# Designing a nanobody against a hotdog-fold thioesterase

The target is a hotdog-fold thioesterase from Bacteroidota, possibly one domain of a longer protein. Enzymes of this family typically cut thioester bonds, such as those in acyl-CoA molecules. The binder is a nanobody, a single antibody domain that makes most of its contacts through three loops, CDR1 to CDR3. Nothing here was tested in a laboratory: the structures and the verdicts on each change all come from computer models.

Target: MSKARKVYESMMENDFCSQWLRINPILIEEGHCILEMEVRKEMLNGFGTLHGGMAYSLADSALAFASNSYGRISPLINGNMSYAKGAKLGDTLRAEAKVISLGNKKADIDVTITCVGHEEPFYFFRGTVYRTSKEHDV

Starting nanobody: QVQLVESGGGLVRPGGSLRLSCAASGSSFRINVMGWYRQAPGKQRELVARIPEDGYPNYADSVKGRFTISRDNAKNAVYLQMNSLKPEDTAVYYCNAEVLSRDNKSYWGQGTQVTVSS

Structure prediction before any mutation:
Amino acid sequence: MSKARKVYESMMENDFCSQWLRINPILIEEGHCILEMEVRKEMLNGFGTLHGGMAYSLADSALAFASNSYGRISPLINGNMSYAKGAKLGDTLRAEAKVISLGNKKADIDVTITCVGHEEPFYFFRGTVYRTSKEHDV
Amino acid sequence: QVQLVESGGGLVRPGGSLRLSCAASGSSFRINVMGWYRQAPGKQRELVARIPEDGYPNYADSVKGRFTISRDNAKNAVYLQMNSLKPEDTAVYYCNAEVLSRDNKSYWGQGTQVTVSS
């Protein structure tokens, strides 16, 4: 089992938010994470589309697993999300997070969220993490 | 290269059951997701069910509670148990496999016909 996979499993153990989202780990690699999530009724806003906060939470989880995959505890310090399209009930979303810049104290991650069966991305997210000196115990 | 071979299609009466199977051959690659899609005449191909190597399966709303997807990772095989079949389930069913760690490729089987008819 890779370090990236060990870190993912360690982080997921008590990540009740990601468990509530019912995320599926599709790809867990160093600096690269793909998650999938089904849009459920309790995730909808009043217009019948995926609540923006739910899309943000999916992106945040994907970013966290990708950024922490190197072994250092790395919390998010900022993020920006663009909502190009609204996912609907029953859609399967795919969040692909890639570390695009890895520094000693910071890393930048891009997350793109697509919908299975659709060509164009629905959401874009860019985040920065602070890379602490503490290691995940894996 | 991944080659997918479906089996188990056929003609069945409404309320009946079928089990589709798909096996990947030549696969030295990790197959991240396997699944089933279907296409009825004159309609777009639609997702039926997907199952990652680890995690929860996903189903189209139209088949939830009636269809069950399962996967044997050691055999690189995916199965679709289809119960309580309806005429609107009539379609060609395609096996799909995603290999994301090498070239981010999606592979398709040739399809197997499922016909639900009185």

Residues are numbered sequentially along each chain shown.

## The site and the starting interface

The site lies mostly on target strands. It mixes greasy residues (Ile26, Leu27, Ile34) with acids (Glu29, Glu36, Glu38) and bases (Arg22, Arg94), with Arg5 on a nearby helix.

In the starting model, CDR2 does much of the work. Binder Arg50 forms a salt bridge with target Glu36 and touches Val116, Pro52 rests on Asn24 and Ile26, and Asp54 pairs with Arg5. Tyr56 lies against Arg22 and Asn24, and its backbone hydrogen-bonds to Asn24. In CDR1, Val33 meets Ile26, while the Asn32 side chain hydrogen-bonds to that residue's backbone. In CDR3, Glu98 pairs with Arg94.

## CDR2 and its neighbor Glu98

The first candidate changed proline 52 to phenylalanine. It is expected to hurt binding badly, so the start remained the best design so far. Proline had sat against target Asn24 and Ile26; with phenylalanine the model found no trustworthy placement. The ring may simply be too bulky here.

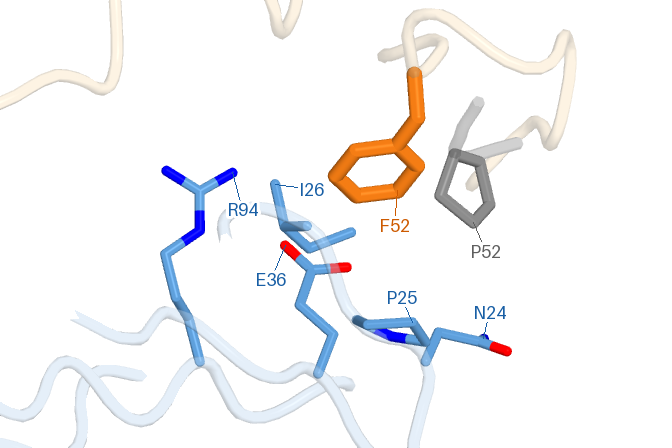
Proline 52 to phenylalanine, with the old side chain in gray, the new one in orange and target residues including Asn24 and Ile26 in blue. These views use one predicted model apiece and draw its polar contacts as dashes; the text goes by what most predictions agree on, which may be fewer bonds.

Next came tyrosine 56 to valine. Computed binding went down sharply, and the replacement was dropped. Tyrosine had covered Arg22 and Asn24 on the target, whereas the valine version had no reliable pose. Valine is smaller and lacks an aromatic ring, which probably matters beside Arg22.

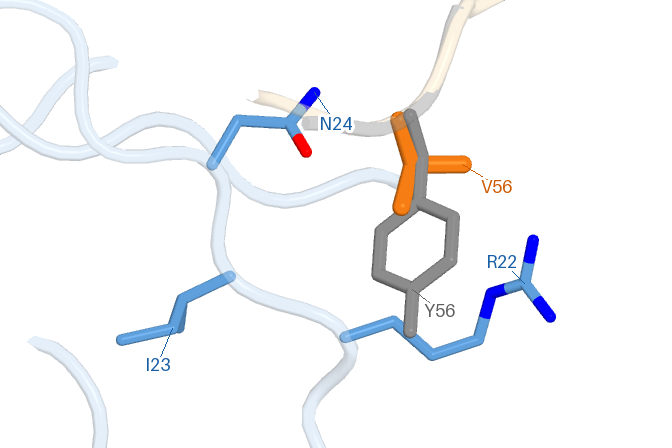
Tyrosine 56 to valine, laid onto the earlier design's pose, near target Arg22 and Asn24.

Another candidate paired tyrosine 56 to threonine with glutamate 98 to aspartate. The modelled interface deteriorated greatly, leaving the start in place. The first replacement removed the aromatic ring beside Arg22; the second kept the negative charge that paired with Arg94, but on a shorter side chain. With no dependable pose, the blame cannot be divided.

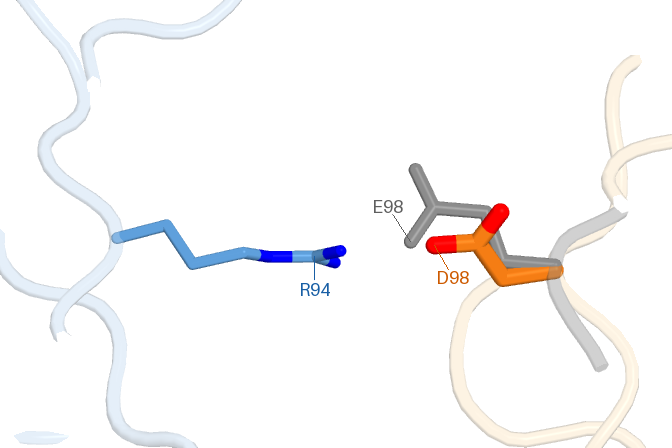
Glutamate 98 to aspartate, laid onto the earlier design's pose, near target Arg94.

Asparagine 58 to tyrosine was then combined with glutamate 98 to glutamine. Again the predicted loss was large, and the start was kept. Asn58 had only grazed Asn24, Glu36, Glu38 and Thr92, while Glu98 had held a salt bridge with Arg94. Glutamine is neutral and cannot keep that salt bridge, a likely part of the problem, though the bulkier Tyr58 may share it.

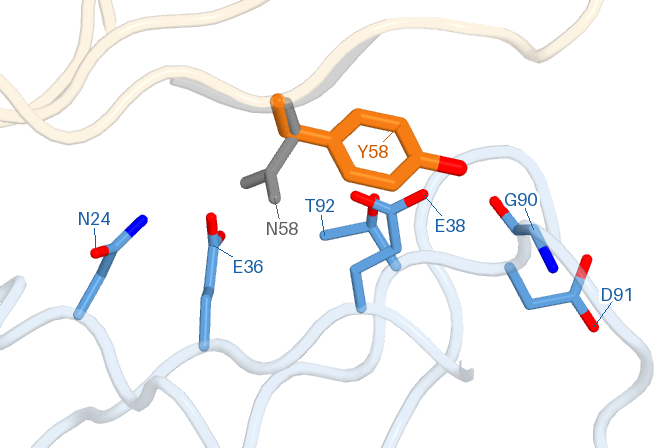
Asparagine 58 to tyrosine, laid onto the earlier design's pose, near target Glu36, Glu38 and Thr92.

Position 52 came up again, this time as proline 52 to histidine. This too is expected to hurt a great deal, and proline stayed. The contacts with Asn24 and Ile26 could not be confidently rebuilt. Histidine is larger and more polar than proline, which may suit poorly a spot next to Ile26.

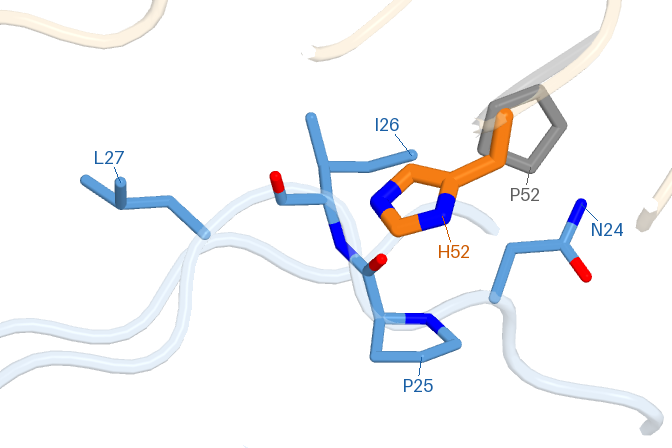
Proline 52 to histidine, laid onto the earlier design's pose, near target Asn24 and Ile26.

One candidate joined arginine 50 to proline with asparagine 58 to serine. Computed binding fell steeply, and neither replacement was carried forward. Arg50 had paired with Glu36 and touched Val116; Asn58 had made only light contact. Proline carries no charge to answer Glu36, a plausible cause, but the pair was never separated.

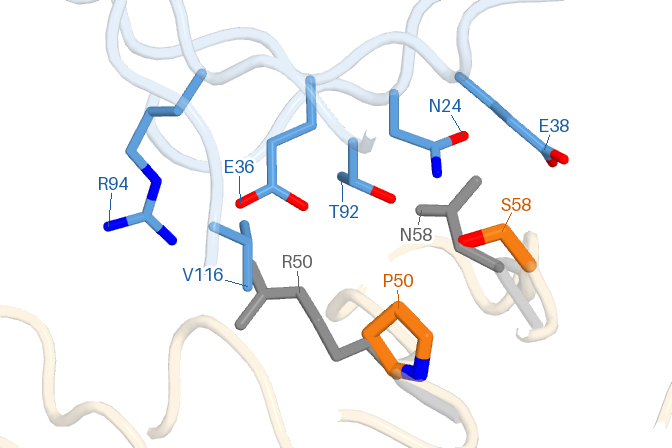
Arginine 50 to proline and asparagine 58 to serine, laid onto the earlier design's pose, near target Glu36, Glu38 and Val116.

Arginine 50 to tyrosine was tried together with proline 52 to tryptophan. The modelled interface came out much worse, so the start held its place. This put the Glu36 salt bridge and the compact contact with Asn24 and Ile26 at risk together. No confident pose emerged to show which loss weighed more.

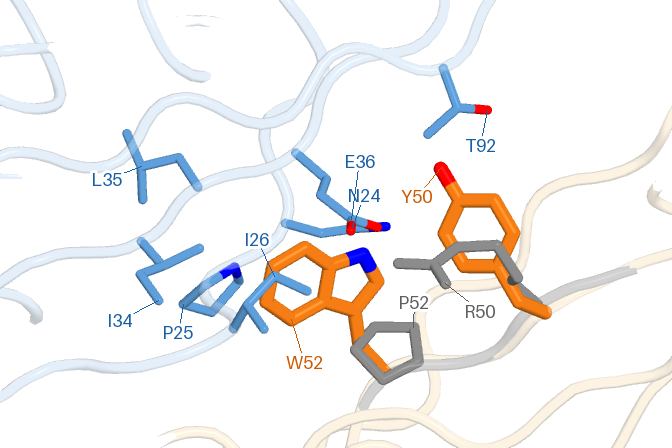
Arginine 50 to tyrosine and proline 52 to tryptophan, laid onto the earlier design's pose, near target Asn24, Ile26 and Glu36.

The following candidate changed aspartate 54 to glutamate. It is expected to help, and it became the best design so far. Both side chains form a salt bridge with target Arg5, so the type of contact did not change. Glutamate is one carbon longer, which may let it meet Arg5 more comfortably.

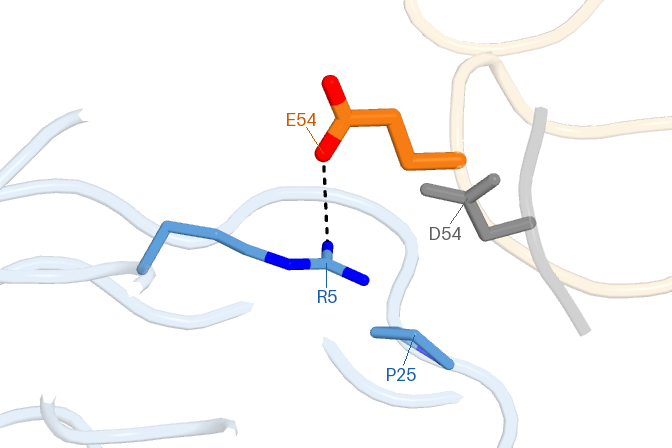
Aspartate 54 to glutamate, near target Arg5 and Pro25.

## The tip of CDR3

Serine 101 to alanine was tested on that new background. The prediction was worse, and serine stayed. Ser101 had hydrogen-bonded to target Glu29; Ala101 made no lasting contact. Alanine's side chain cannot form hydrogen bonds, which fits the drop.

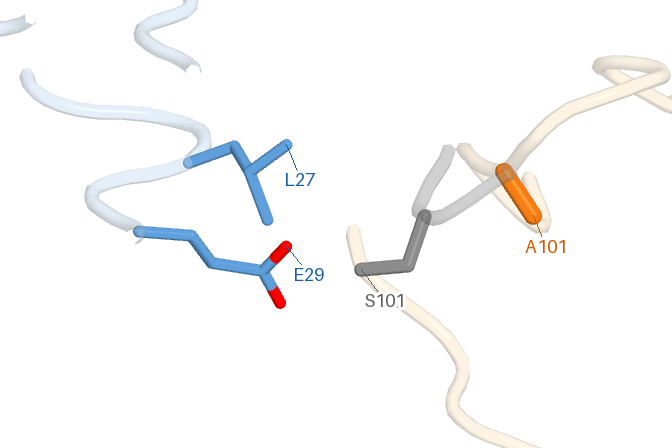
Serine 101 to alanine, near target Leu27 and Glu29.

Leucine 100 to phenylalanine then arrived together with serine 101 to glycine. Computed binding went up, and both replacements were carried forward. Leu100 had rested on Ile34 alone, while Phe100 reached Ile26, Ile34 and Arg94. Gly101 gave up the bond to Glu29 and only brushed Leu27 and His32. The broader aromatic surface may have outweighed that loss, but the two changes were not tested apart.

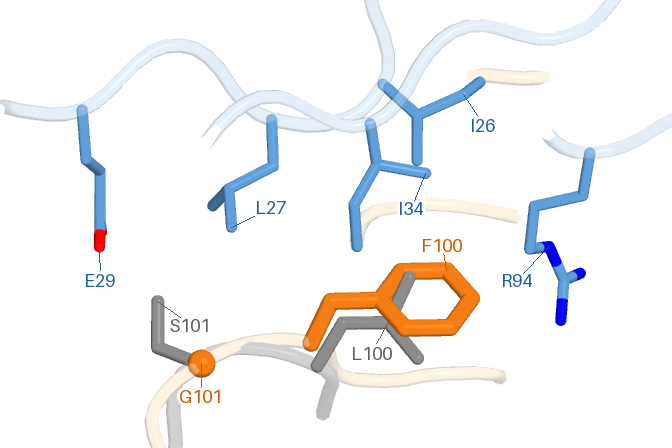
Leucine 100 to phenylalanine and serine 101 to glycine, near target Ile26, Glu29, Ile34 and Arg94.

## CDR1 over the greasy strand

In CDR1, valine 33 was changed to isoleucine. The replacement is expected to hurt badly, so valine was retained. Val33 had sat against target Ile26, and the isoleucine version had no trustworthy pose. Both residues are greasy, so polarity is not the issue; the slightly larger side chain may not fit.

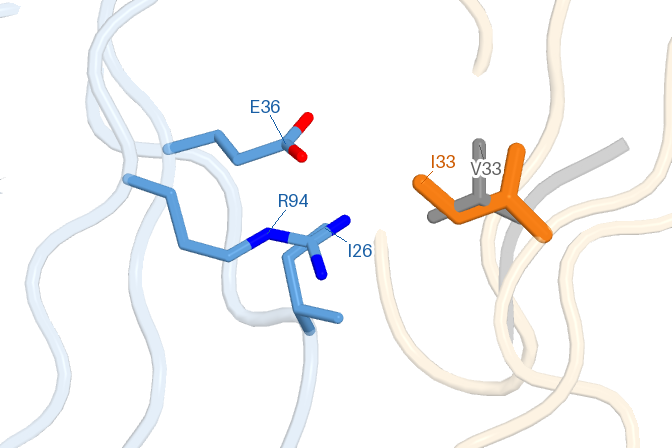
Valine 33 to isoleucine, near target Ile26, Glu36 and Arg94.

Isoleucine 31 to asparagine followed. The modelled interface improved, making this the best design so far. Ile31 had no steady partner on the target, while Asn31 lay against Leu27. Yet Asn32 lost its hydrogen bond to the backbone of Ile26, and Pro52 lost its contact with the same residue. The contacts alone do not fully explain the gain.

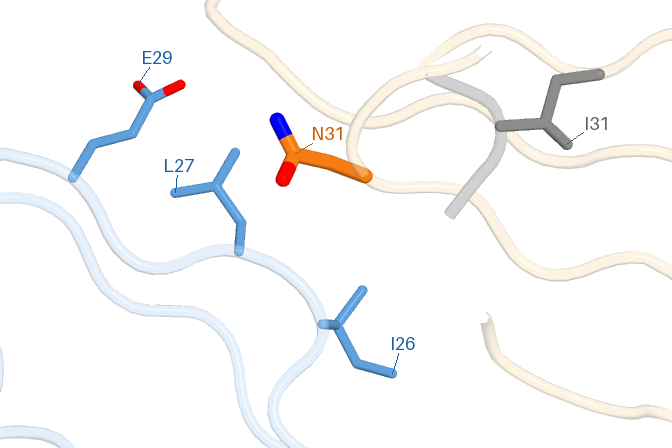
Isoleucine 31 to asparagine, with the old binder laid onto the new pose, near target Ile26, Leu27 and Glu29.

## CDR2 again, with position 101

On this background, tyrosine 56 was changed to proline. Computed binding went down, and tyrosine stayed. The contact with Arg22 and the backbone hydrogen bond to Asn24 both disappeared. Nearby, Pro52 lost Asn24, Glu54 lost its contact with Pro25, and Asn58 lost a hydrogen bond to Glu38. Proline has no aromatic ring to offer Arg22, which is probably part of the cost.

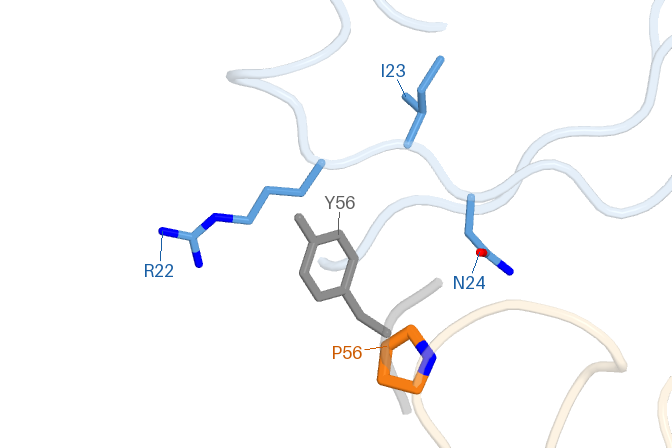
Tyrosine 56 to proline, near target Arg22 and Asn24.

Arginine 50 to tyrosine was now tried by itself. It is expected to hurt severely, and arginine was kept. Tyr50 did touch Glu36 and hydrogen-bond to it, but the salt bridge and the contact with Val116 were gone. A neutral side chain cannot balance the charge of Glu36, a likely reason that the new bond was not enough.

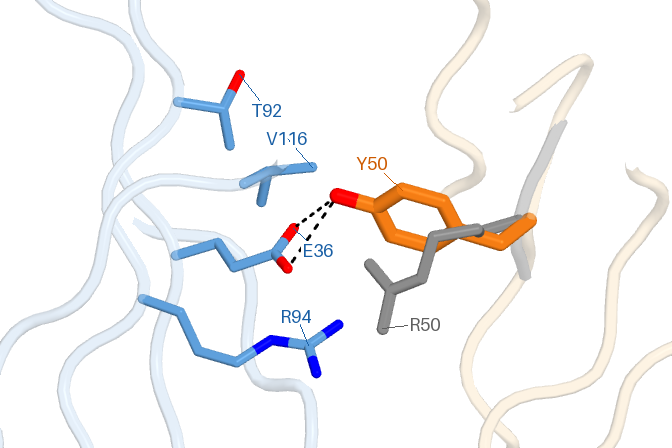
Arginine 50 to tyrosine, with the old binder laid onto the new pose, near target Glu36, Arg94 and Val116.

Tyrosine 56 to valine was then retested on the improved background. The prediction was again worse, though less drastically than before, and tyrosine remained. Val56 kept the backbone hydrogen bond to Asn24 but lost the contact with Arg22, and Asn58 lost its bond to Glu38. The backbone bond alone therefore seems insufficient without the aromatic side chain.

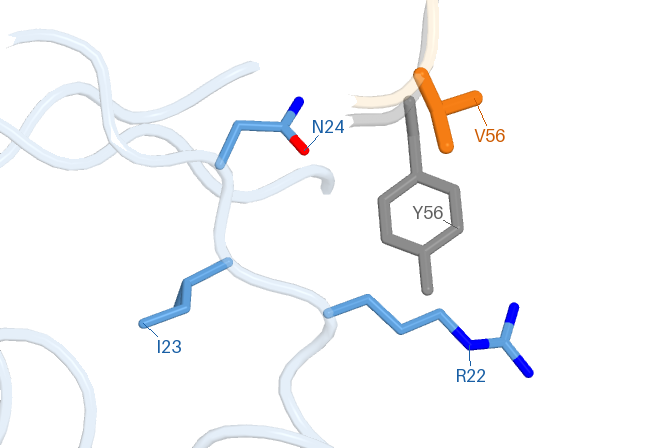
Tyrosine 56 to valine on the later design, near target Arg22 and Asn24.

Glycine 55 to histidine was paired with asparagine 58 to lysine. The modelled interface deteriorated greatly, and neither change was adopted. His55 gained contact with Pro25, but Lys58 exchanged Asn58's hydrogen bonds to Glu38 and Thr92 for one to the backbone of Gly90. Asn31 also lost Leu27, and Arg50 lost Val116. The damage was spread out, and no single cause can be named.

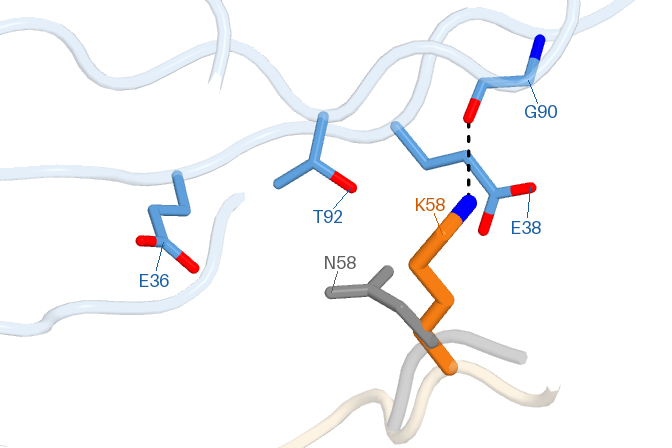
Asparagine 58 to lysine, near target Glu36, Glu38, Gly90 and Thr92.

At the CDR3 tip, glycine 101 was changed to arginine. Computed binding went down, so glycine stayed. Gly101 had only grazed Leu27 and His32, and Arg101 found no steady partner at all, despite Glu29 nearby. A long, charged side chain with nothing to pair with is a plausible burden.

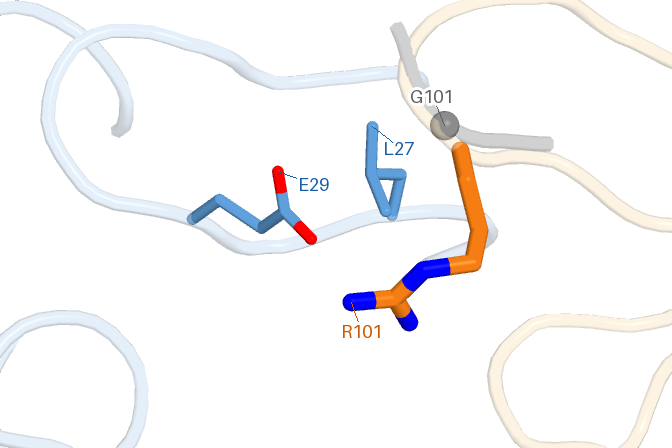
Glycine 101 to arginine, near target Leu27 and Glu29.

A further candidate changed tyrosine 56 to glutamate. It is expected to hurt badly, and tyrosine was retained. Glutamate's negative charge might have been thought to suit Arg22, yet no reliable pose emerged. Charge seems a poor substitute for the aromatic ring here.

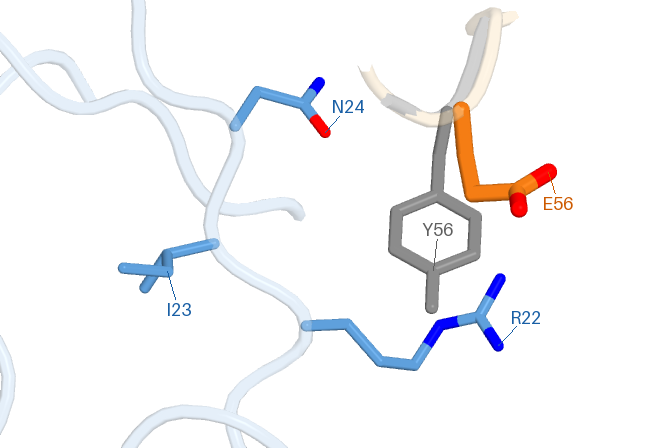
Tyrosine 56 to glutamate, laid onto the earlier design's pose, near target Arg22 and Asn24.

## The best design overall

The best design is therefore the one that carried Asn31, Glu54, Phe100 and Gly101 together. Its predicted binding is far better than the start's, and its modelled pose is confident.

Final nanobody: QVQLVESGGGLVRPGGSLRLSCAASGSSFRNNVMGWYRQAPGKQRELVARIPEEGYPNYADSVKGRFTISRDNAKNAVYLQMNSLKPEDTAVYYCNAEVFGRDNKSYWGQGTQVTVSS

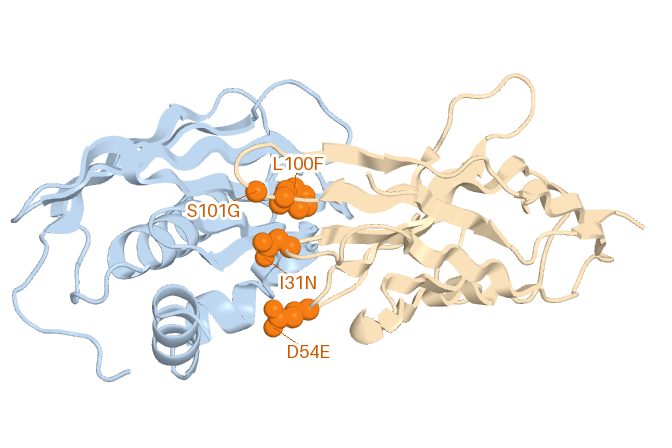
The whole final complex, with the target in pale blue, the binder in pale orange and the side chains that differ from the start as orange spheres.

## What this target wants from a binder

The predictions favor a CDR2 that answers the target's charges. Position 50 wants a positive side chain for Glu36; tyrosine, tested alone, fell well short. Position 54 wants an acid for Arg5, with glutamate preferred to aspartate. Position 56 wants an aromatic residue against Arg22: valine, proline and glutamate each failed alone in the models, and threonine failed in company. Position 52 favors compact proline over larger rings.

Elsewhere, Val33 is best left alone, and Asn31 is favored over isoleucine. Phe100 with Gly101 is a good pairing, covering Ile26, Ile34 and Arg94, though the credit cannot be split. At position 101, alanine beside Leu100 and arginine beside Phe100 were both predicted to be worse.

Two lessons stay tentative. Glu98 appears worth keeping for Arg94, and Asn58 for Glu38 and Thr92, but replacements there were only ever tested alongside others. Overall, the models advise matching the charges, covering the greasy strand with well-fitted side chains, and avoiding bulk or charge that finds no partner.